A phenylalanine near the start of the target chain stands out in a site crowded with arginines and lysines. The target is the protein component of ribonuclease P, the enzyme that trims precursor tRNAs, from Nanchangia anserum.

Target sequence: MVRGADFTFALRKGRHGGTRHFVVHYATGQSEHRAPLVGFAVPKRQIPLAVDRKRVARRLRHLMREHLGDLEDYSRLVITVKAPAAQASSAELRACLDKGLSKVGIDADPGQAAD

Starting binder, 94 residues: SREAFLKEAEKILAKAYEAAKKSRKAFDKFAEKAEKYNVYIGFDEDENIIAMFELDSGGALVVNLDPSESLEEFLEEGREMLEEALEELEEEAQ

In silico complex, binder last:
């Protein structure tokens, strides 16, 4: 391949897992950047108030820290937030994150599924 | 600089928008090209454009944007999302 393997890992070519509160997009197999990259999109059209967007992003970043070790080296994870997340409890966000991650093949903590 | 990054990101987003308006194949070709700039571009299930900008510092900024809007609205929202994401990174570093 002229450009190398990592050109096949555009987000569109990865896996995705939709839930009520957000969608997880996960692409693996990047060849040059070892550490996983995680990003959160909180669209204004989903959550119009800036204070709500900042609060949801902070809560998801906190929850996602517990899963960073579960991500493959050379991977990219994007979480796009939906409107219901602004009103969700911490328990609801955690359950939906676990579900979304599971849909893209991230189940490194089987005991967490019982939580 | 911050303004230089935002202007370059705007150019990339404008090209993604125009490619998406032309065809899915044009969009896919541009998305492949964008990886040379450490930008990962795709569509979500609602046909919104996702762009992930990898930073030299090791972090990433992400936008999710509706290509059915005008180019002006698309770019304005993209800039707002990137500015908010940069503010969050700066606050976290404190």
């Amino acid at each position: 391949m002229v450009r190398g393997a990592d050109f096949t890992f555009a987000l569109r070519k990865g896996r995705h897992g939709g839930t009520r509160h957000f969608v997880v997009h996960y692409a693996t197999g990047q060849s040059e950047h070892r550490a996983p990259l995680v990003g959160f999109a909180v669209p204004k059209r989903q959550i119009p108030l800036a204070v709500d967007r900042k609060r949801v992003a902070r809560r998801l970043r906190h929850l996602m820290r517990e899963h960073l070790g579960d991500l493959e080296d050379y991977s990219r994870l994007v979480i796009t937030v939906k409107a219901p997340a602004a009103q969700a409890s911490s328990a609801e966000l955690r359950a939906c994150l676990d579900k979304g991650l599971s849909k893209v093949g991230i189940d490194a903590d089987p005991g967490q599924a019982a939580d | 600089s911050r303004e230089a990054f935002l202007k370059e990101a705007e150019k990339i987003l404008a090209k993604a928008y125009e490619a998406a308006k032309k065809s899915r194949k044009a969009f896919d070709k541009f998305a492949e090209k964008a990886e040379k700039y450490n930008v990962y571009i795709g569509f979500d299930e609602d046909e919104n454009i996702i762009a992930m900008f990898e930073l030299d510092s090791g972090g990433a900024l992400v936008v999710n944007l509706d290509p059915s809007e005008s180019l002006e609205e698309f770019l304005e929202e993209g800039r707002e999302m990137l500015e908010e994401a940069l503010e969050e990174l700066e606050e976290e570093a404190q």

Every structure and binding outcome here is computed rather than measured.

That phenylalanine, target F7, lies in a short helix. The binder starts with its strands against the target's strands and its third helix along the target's basic residues. Each variant is compared with the reference, the best design so far. Residues belong to the binder unless marked as the target's.

Q: Does D44P/M52L/E77D weaken binding?

A: Yes, it is predicted to weaken it greatly. M52, in the second strand, lies against target L37, V38, R76 and V78. The binder shifts, and L52 meets target G4 and F7 instead. P44 settles against target L11 and H25, while D77 keeps the salt bridge to target R45. Proline lacks a backbone NH and may disturb the first strand, though any of the three could be responsible.

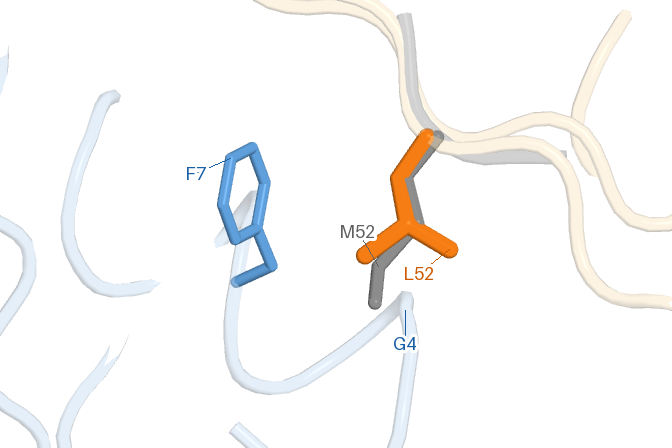
M52L near target G4 and F7, with the old binder laid onto the new pose; the old side chain is gray, the new one orange and target residues blue. The close-ups each come from a single predicted structure, whose polar contacts are dashed; only those that persist from model to model count as bonds in the text.

Q: How does F27W/D44S change affinity for the target?

A: It probably lowers it a great deal. F27, in the second helix, has no stable contact, and the bulkier W27 only grazes target V2 and T8. Position 44 trades a faint touch on target H25 for one on target F7. Hydrogen bonds appear at the target's N-terminus, so the contacts do not explain the drop.

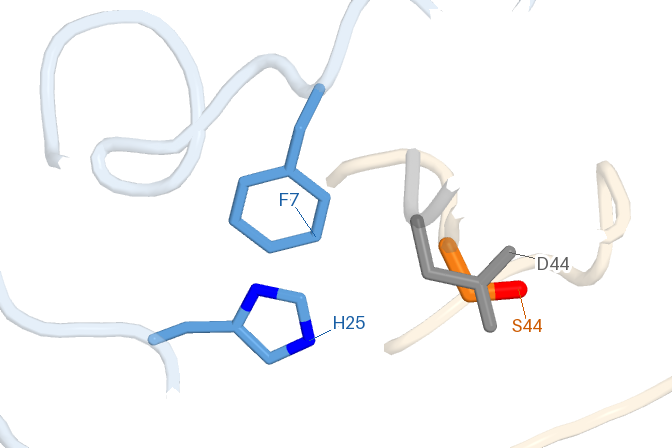
D44S with target F7 and H25.

Q: So if I introduce Y40S/E45K/A85Q, does binding go down?

A: No, it is expected to hold steady. Y40, in the first strand, rests against target R76, whereas S40 hydrogen-bonds to it and touches target F9. The loop residue at 45 loses its light contacts, and Q85 in the third helix brushes target F40. The aromatic ring at 40 appears dispensable.

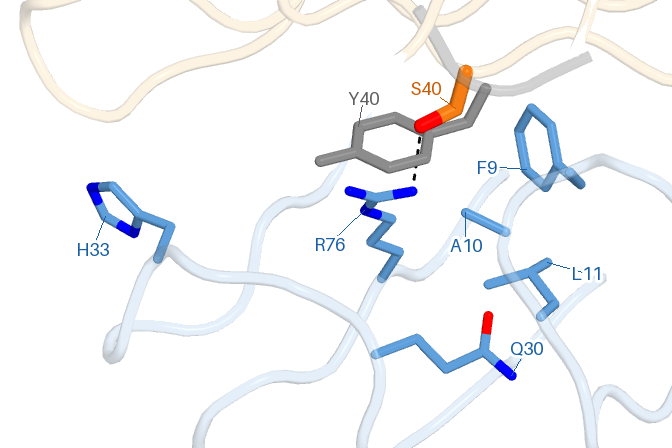
Y40S with target F9, A10, L11 and R76.

Q: Assuming K29A/E45K/M81Q were built, would it beat the reference at binding the target?

A: Most likely, yes, by the prediction. K45 leans on target H16, which E45 only skims. Position 29 has no stable contact either way, and 81 stays in light contact with the target loop around P43.

The third helix gains salt bridges from E80 to target R53 and from E88 to target R58. E77 swaps its bridge to target R45 for a hydrogen bond to the backbone of target K44. Better seating of this acidic helix may explain the gain. All three substitutions carry forward into the new reference.

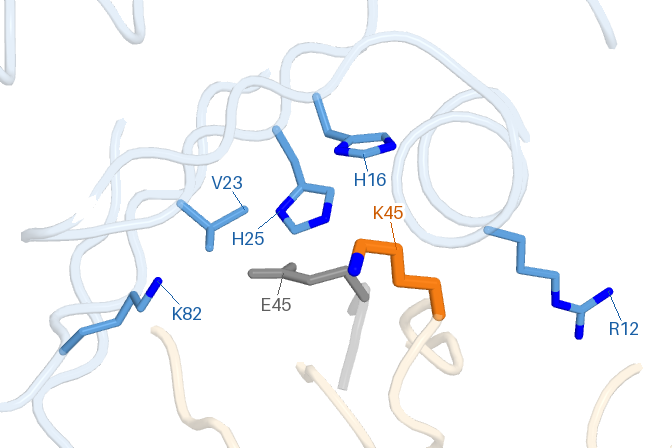
E45K with target R12, H16, V23 and H25.

Q: Does I41L/N64E weaken binding?

A: Yes, in the model it does. N64, in the third strand, hydrogen-bonds to target R45 and T80. E64 forms a salt bridge with target R45 but loses the bond to target T80, while L41 gives up a backbone hydrogen bond to target T8. The added charge pair apparently cannot cover those losses.

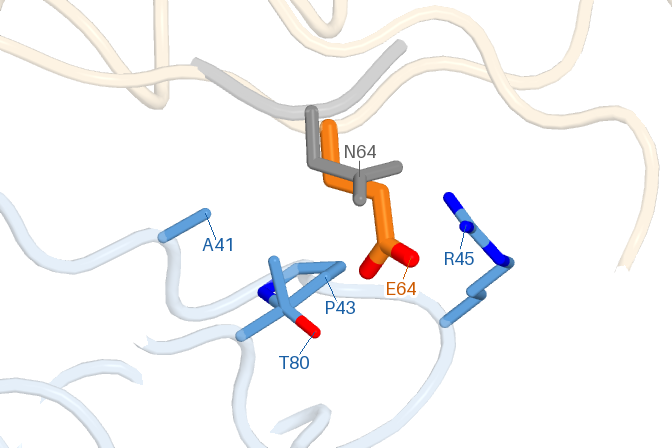
N64E with target P43, R45 and T80.

Q: How does R24H/I50H/E77N change affinity?

A: It probably lowers it sharply. I50, in the second strand, covers target F7 and L11, but the more polar H50 meets target H25 as the binder moves. N77 loses the hold on target K44. H24 removes a positive charge from beside target R12, but any relief seems outweighed by the lost hydrophobic and polar contacts.

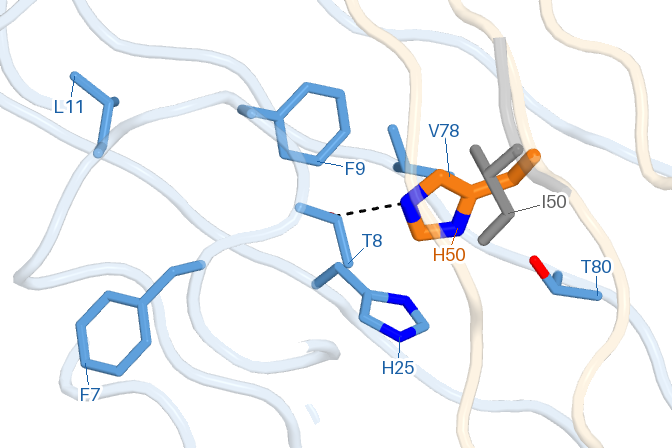
I50H with target F7, L11 and H25.

Q: So if I introduce M52L/E84D, does binding go down?

A: No, it holds steady in the prediction. L52 keeps target F7, R76 and V78 while letting go of target L37 and V38. The shorter D84 still pairs with target R53. Both retain their chemical character, and leucine at 52 seems insufficient by itself to explain the first variant's decline.

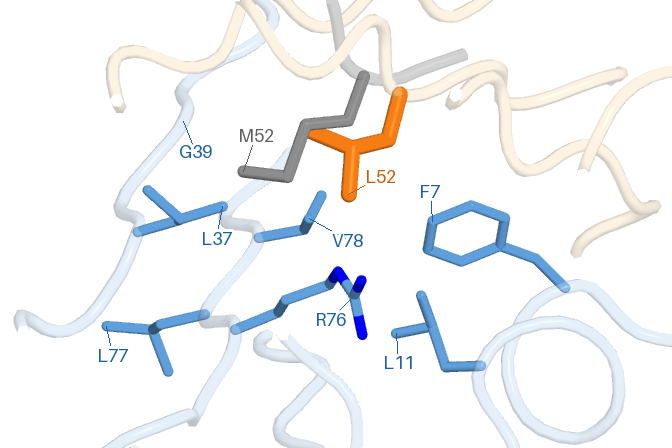
M52L with target F7, L37, R76 and V78.

Q: Assuming R24S/Q81F were built, would it beat the reference?

A: Probably not; it is predicted to fall far short. R24 sits near target R12, and Q81 skims target residues 41 to 44. The variant cannot be placed reliably, so its contacts are unknown. A rigid ring at 81 might crowd that stretch, but R24S could also contribute.

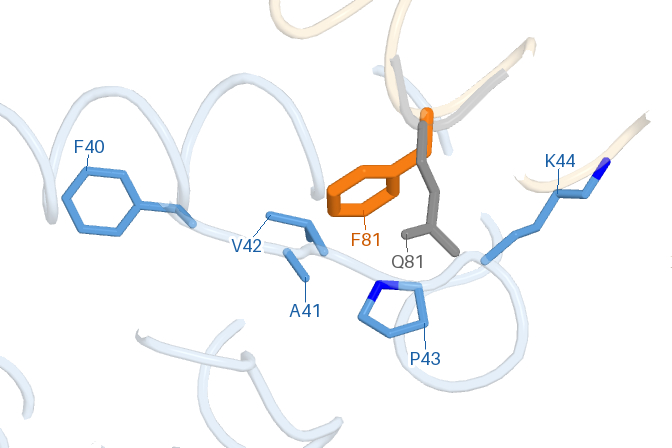
Q81F with target F40 through K44, the variant laid onto the earlier design's pose.

Q: Does K45S/N64S/E77D weaken binding?

A: Yes, weaker binding is expected. S45 leaves target H16, and S64 keeps hydrogen bonds to target R45 but loses target T80. D77 only grazes target K44, without the backbone bond that E77 makes. All three side chains are shorter, suggesting that reach matters.

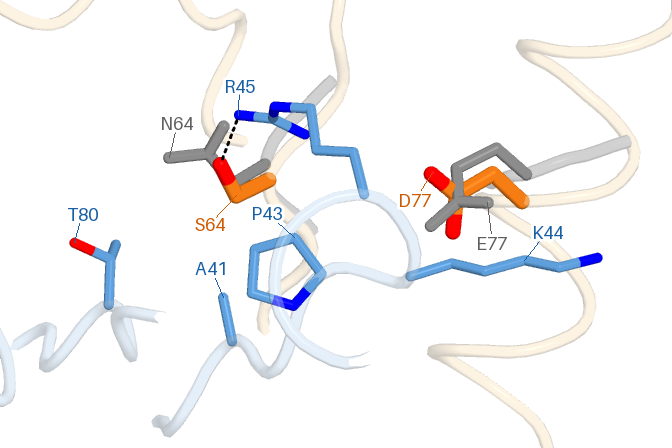
N64S and E77D with target P43, K44, R45 and T80.

Q: How does N38D/E54W/E91W change affinity?

A: It probably lowers it substantially, and no dependable binding arrangement emerges. In the reference, the loop residue N38 has no stable contact, E54 lies against target L37, and E91 pairs with target R58. Replacing two acids with bulky tryptophans plausibly suits this basic surface poorly.

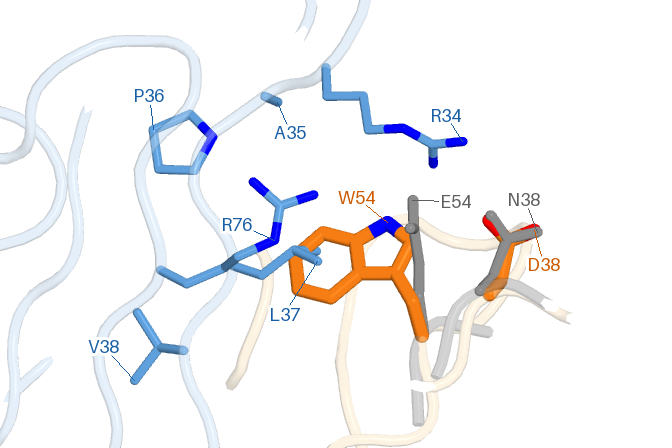
E54W and N38D with target R34, L37 and R76, the variant laid onto the earlier design's pose.

Q: So if I introduce R24K/E54Y/E84A, does binding go down?

A: Yes, the computed drop is large, and the binder's position is uncertain. K24 preserves the positive charge, but A84 cannot form the salt bridge to target R53. Y54 again puts an aromatic where an acid touches target L37. Lost charge pairing and added bulk are both possible causes.

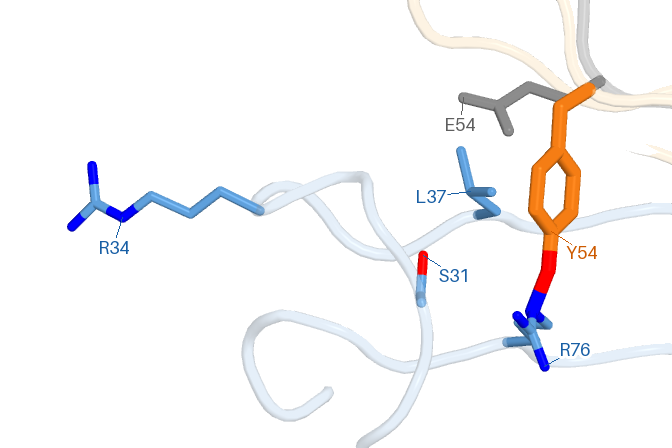
E54Y with target R34, L37 and R76.

Q: Assuming Y40S/A85Q were built, would it beat the reference?

A: Most likely, yes, according to the model. S40 keeps the tyrosine's contact with target F7 and its hydrogen bond to target R76, with much less bulk. Where A85 only grazes target R61, Q85 hydrogen-bonds to the backbone of target F40. A31 and E35 now reach target G4 and R3, and the backbone bond to target T8 passes from I41 to F43.

This pair makes no net difference in the earlier Y40S/E45K/A85Q variant, so its benefit seems to depend on K29A, M81Q or both. It carries forward into the new reference.

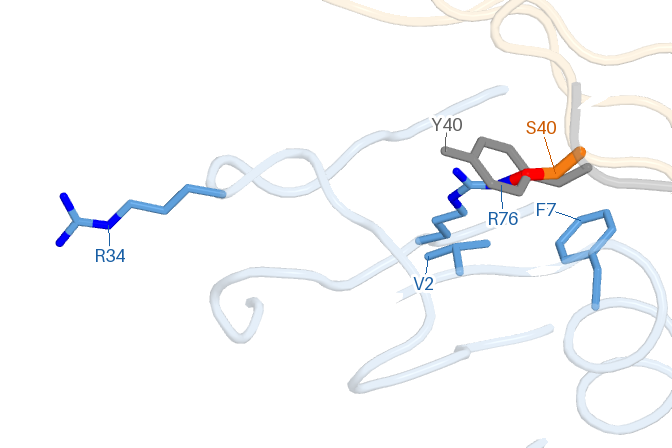
Y40S with target V2, F7 and R76.

Q: Does S40D/E80S weaken binding?

A: Yes, by a wide predicted margin. D40 leaves target F7 and R76 to hydrogen-bond with the backbone of target F9, A10 and L11, and the binder shifts. S80 loses the salt bridges to target K44 and R53. Those new hydrogen bonds apparently do not make up for the original anchors.

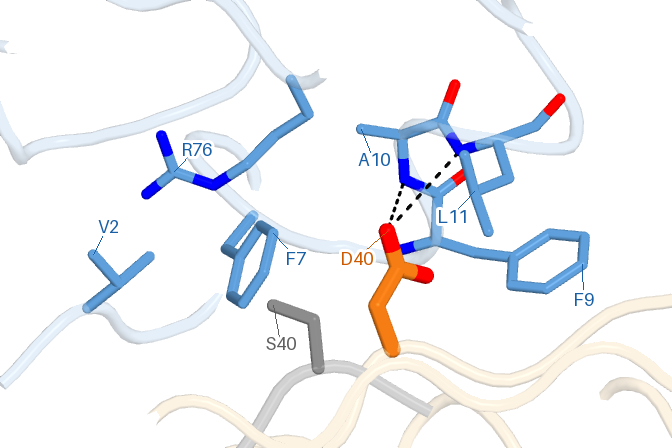
S40D with target F7, F9, A10, L11 and R76.

Q: How does D28S/I41L/E80K change affinity?

A: It probably lowers it steeply, with no trustworthy placement of the binder. D28 and I41 only brush the target's first helix, whereas E80 pairs with target K44 and R53. A lysine there would face two positive charges, making repulsion a plausible cause.

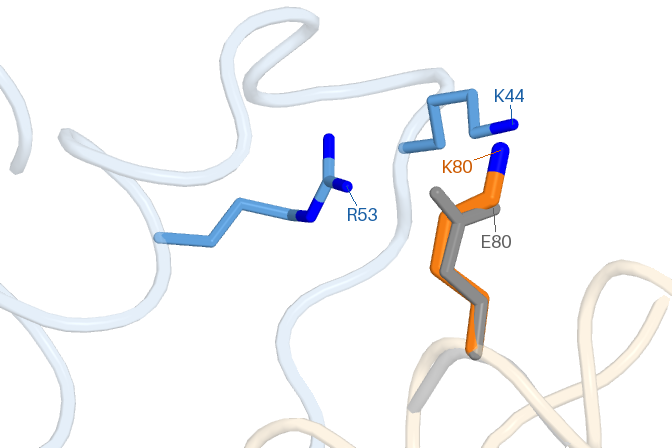
E80K with target K44 and R53, the variant laid onto the earlier design's pose.

Q: So if I introduce S40L/F43Q/V62Y, does binding go down?

A: Yes, it is predicted to drop heavily, and the complex is poorly defined. L40 has no hydroxyl to offer target R76, and Q43 alters a residue whose backbone binds target T8. V62 fits against target G39 and V78, where a tyrosine may be too large.

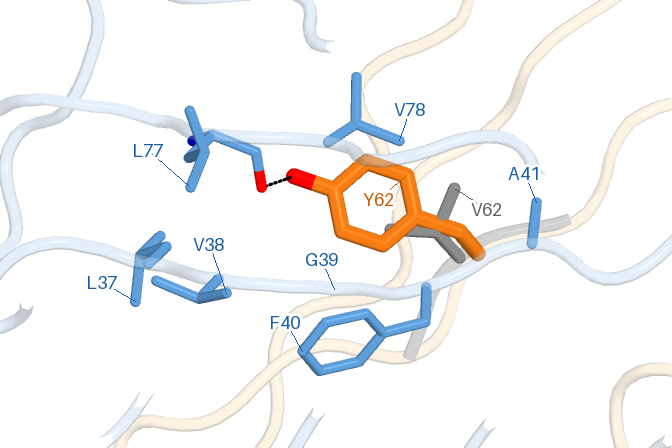
V62Y with target G39, F40 and V78.

Q: Assuming E77Y/E87L were built, would it beat the reference?

A: Probably not; the model puts it far behind. Y77 keeps the backbone bond to target K44 and adds contacts with target V42 and R53, but L87 loses the salt bridge to target K54. The binder shifts, breaking contacts with target R3, G4 and F7. Local gains seem to come at the expense of the overall fit.

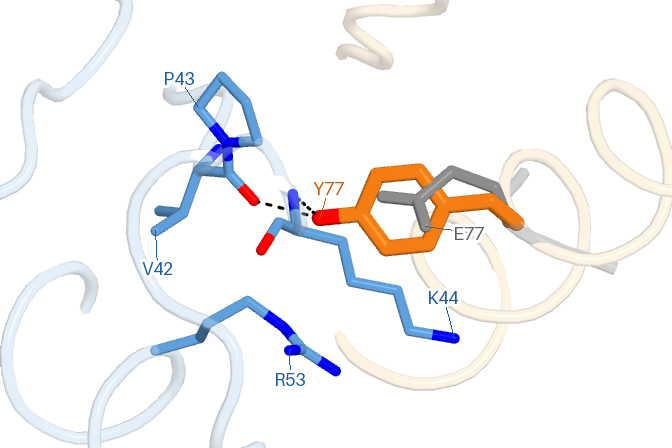
E77Y with target V42, P43, K44 and R53.

The best design overall is the starting binder with K29A/Y40S/E45K/M81Q/A85Q. It is predicted to bind far better than the start, with a confidently modelled interface.

Final sequence: SREAFLKEAEKILAKAYEAAKKSRKAFDAFAEKAEKYNVSIGFDKDENIIAMFELDSGGALVVNLDPSESLEEFLEEGREQLEEQLEELEEEAQ

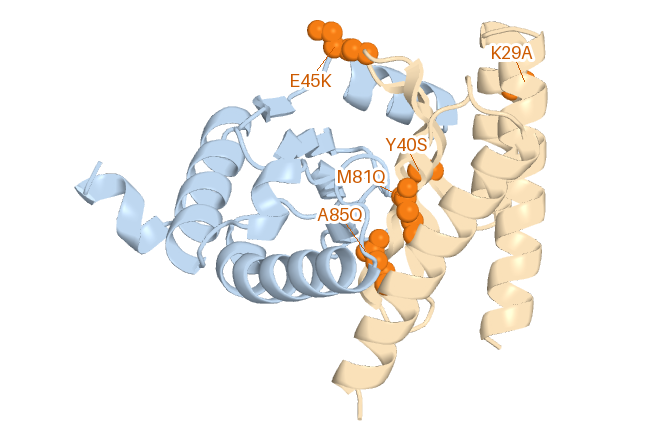
The final complex, with the target pale blue, the binder pale orange and side chains that differ from the start as orange spheres.

Because substitutions always come in groups, lessons about single positions remain inferences. The predictions favor a hydrophobic center: isoleucine at 50 against target F7 and L11, methionine or leucine at 52 against target V78, and a compact valine at 62 against target G39.

Around that center, they favor hydrogen bonds from S40 to target R76, N64 to target R45 and T80, Q85 to the backbone of target F40, and the binder's first strand to target T8 and R12. Along the third helix they favor acids: E77 and E80 at target K44, E80 and either acid at 84 facing target R53, E87 at target K54, E88 at target R58, and E92 at target R61 and R65.

They disfavor variants that strip or reverse those charges, shorten the side chains at 64 and 77, or add aromatic bulk at 54, 62, 77 or 81.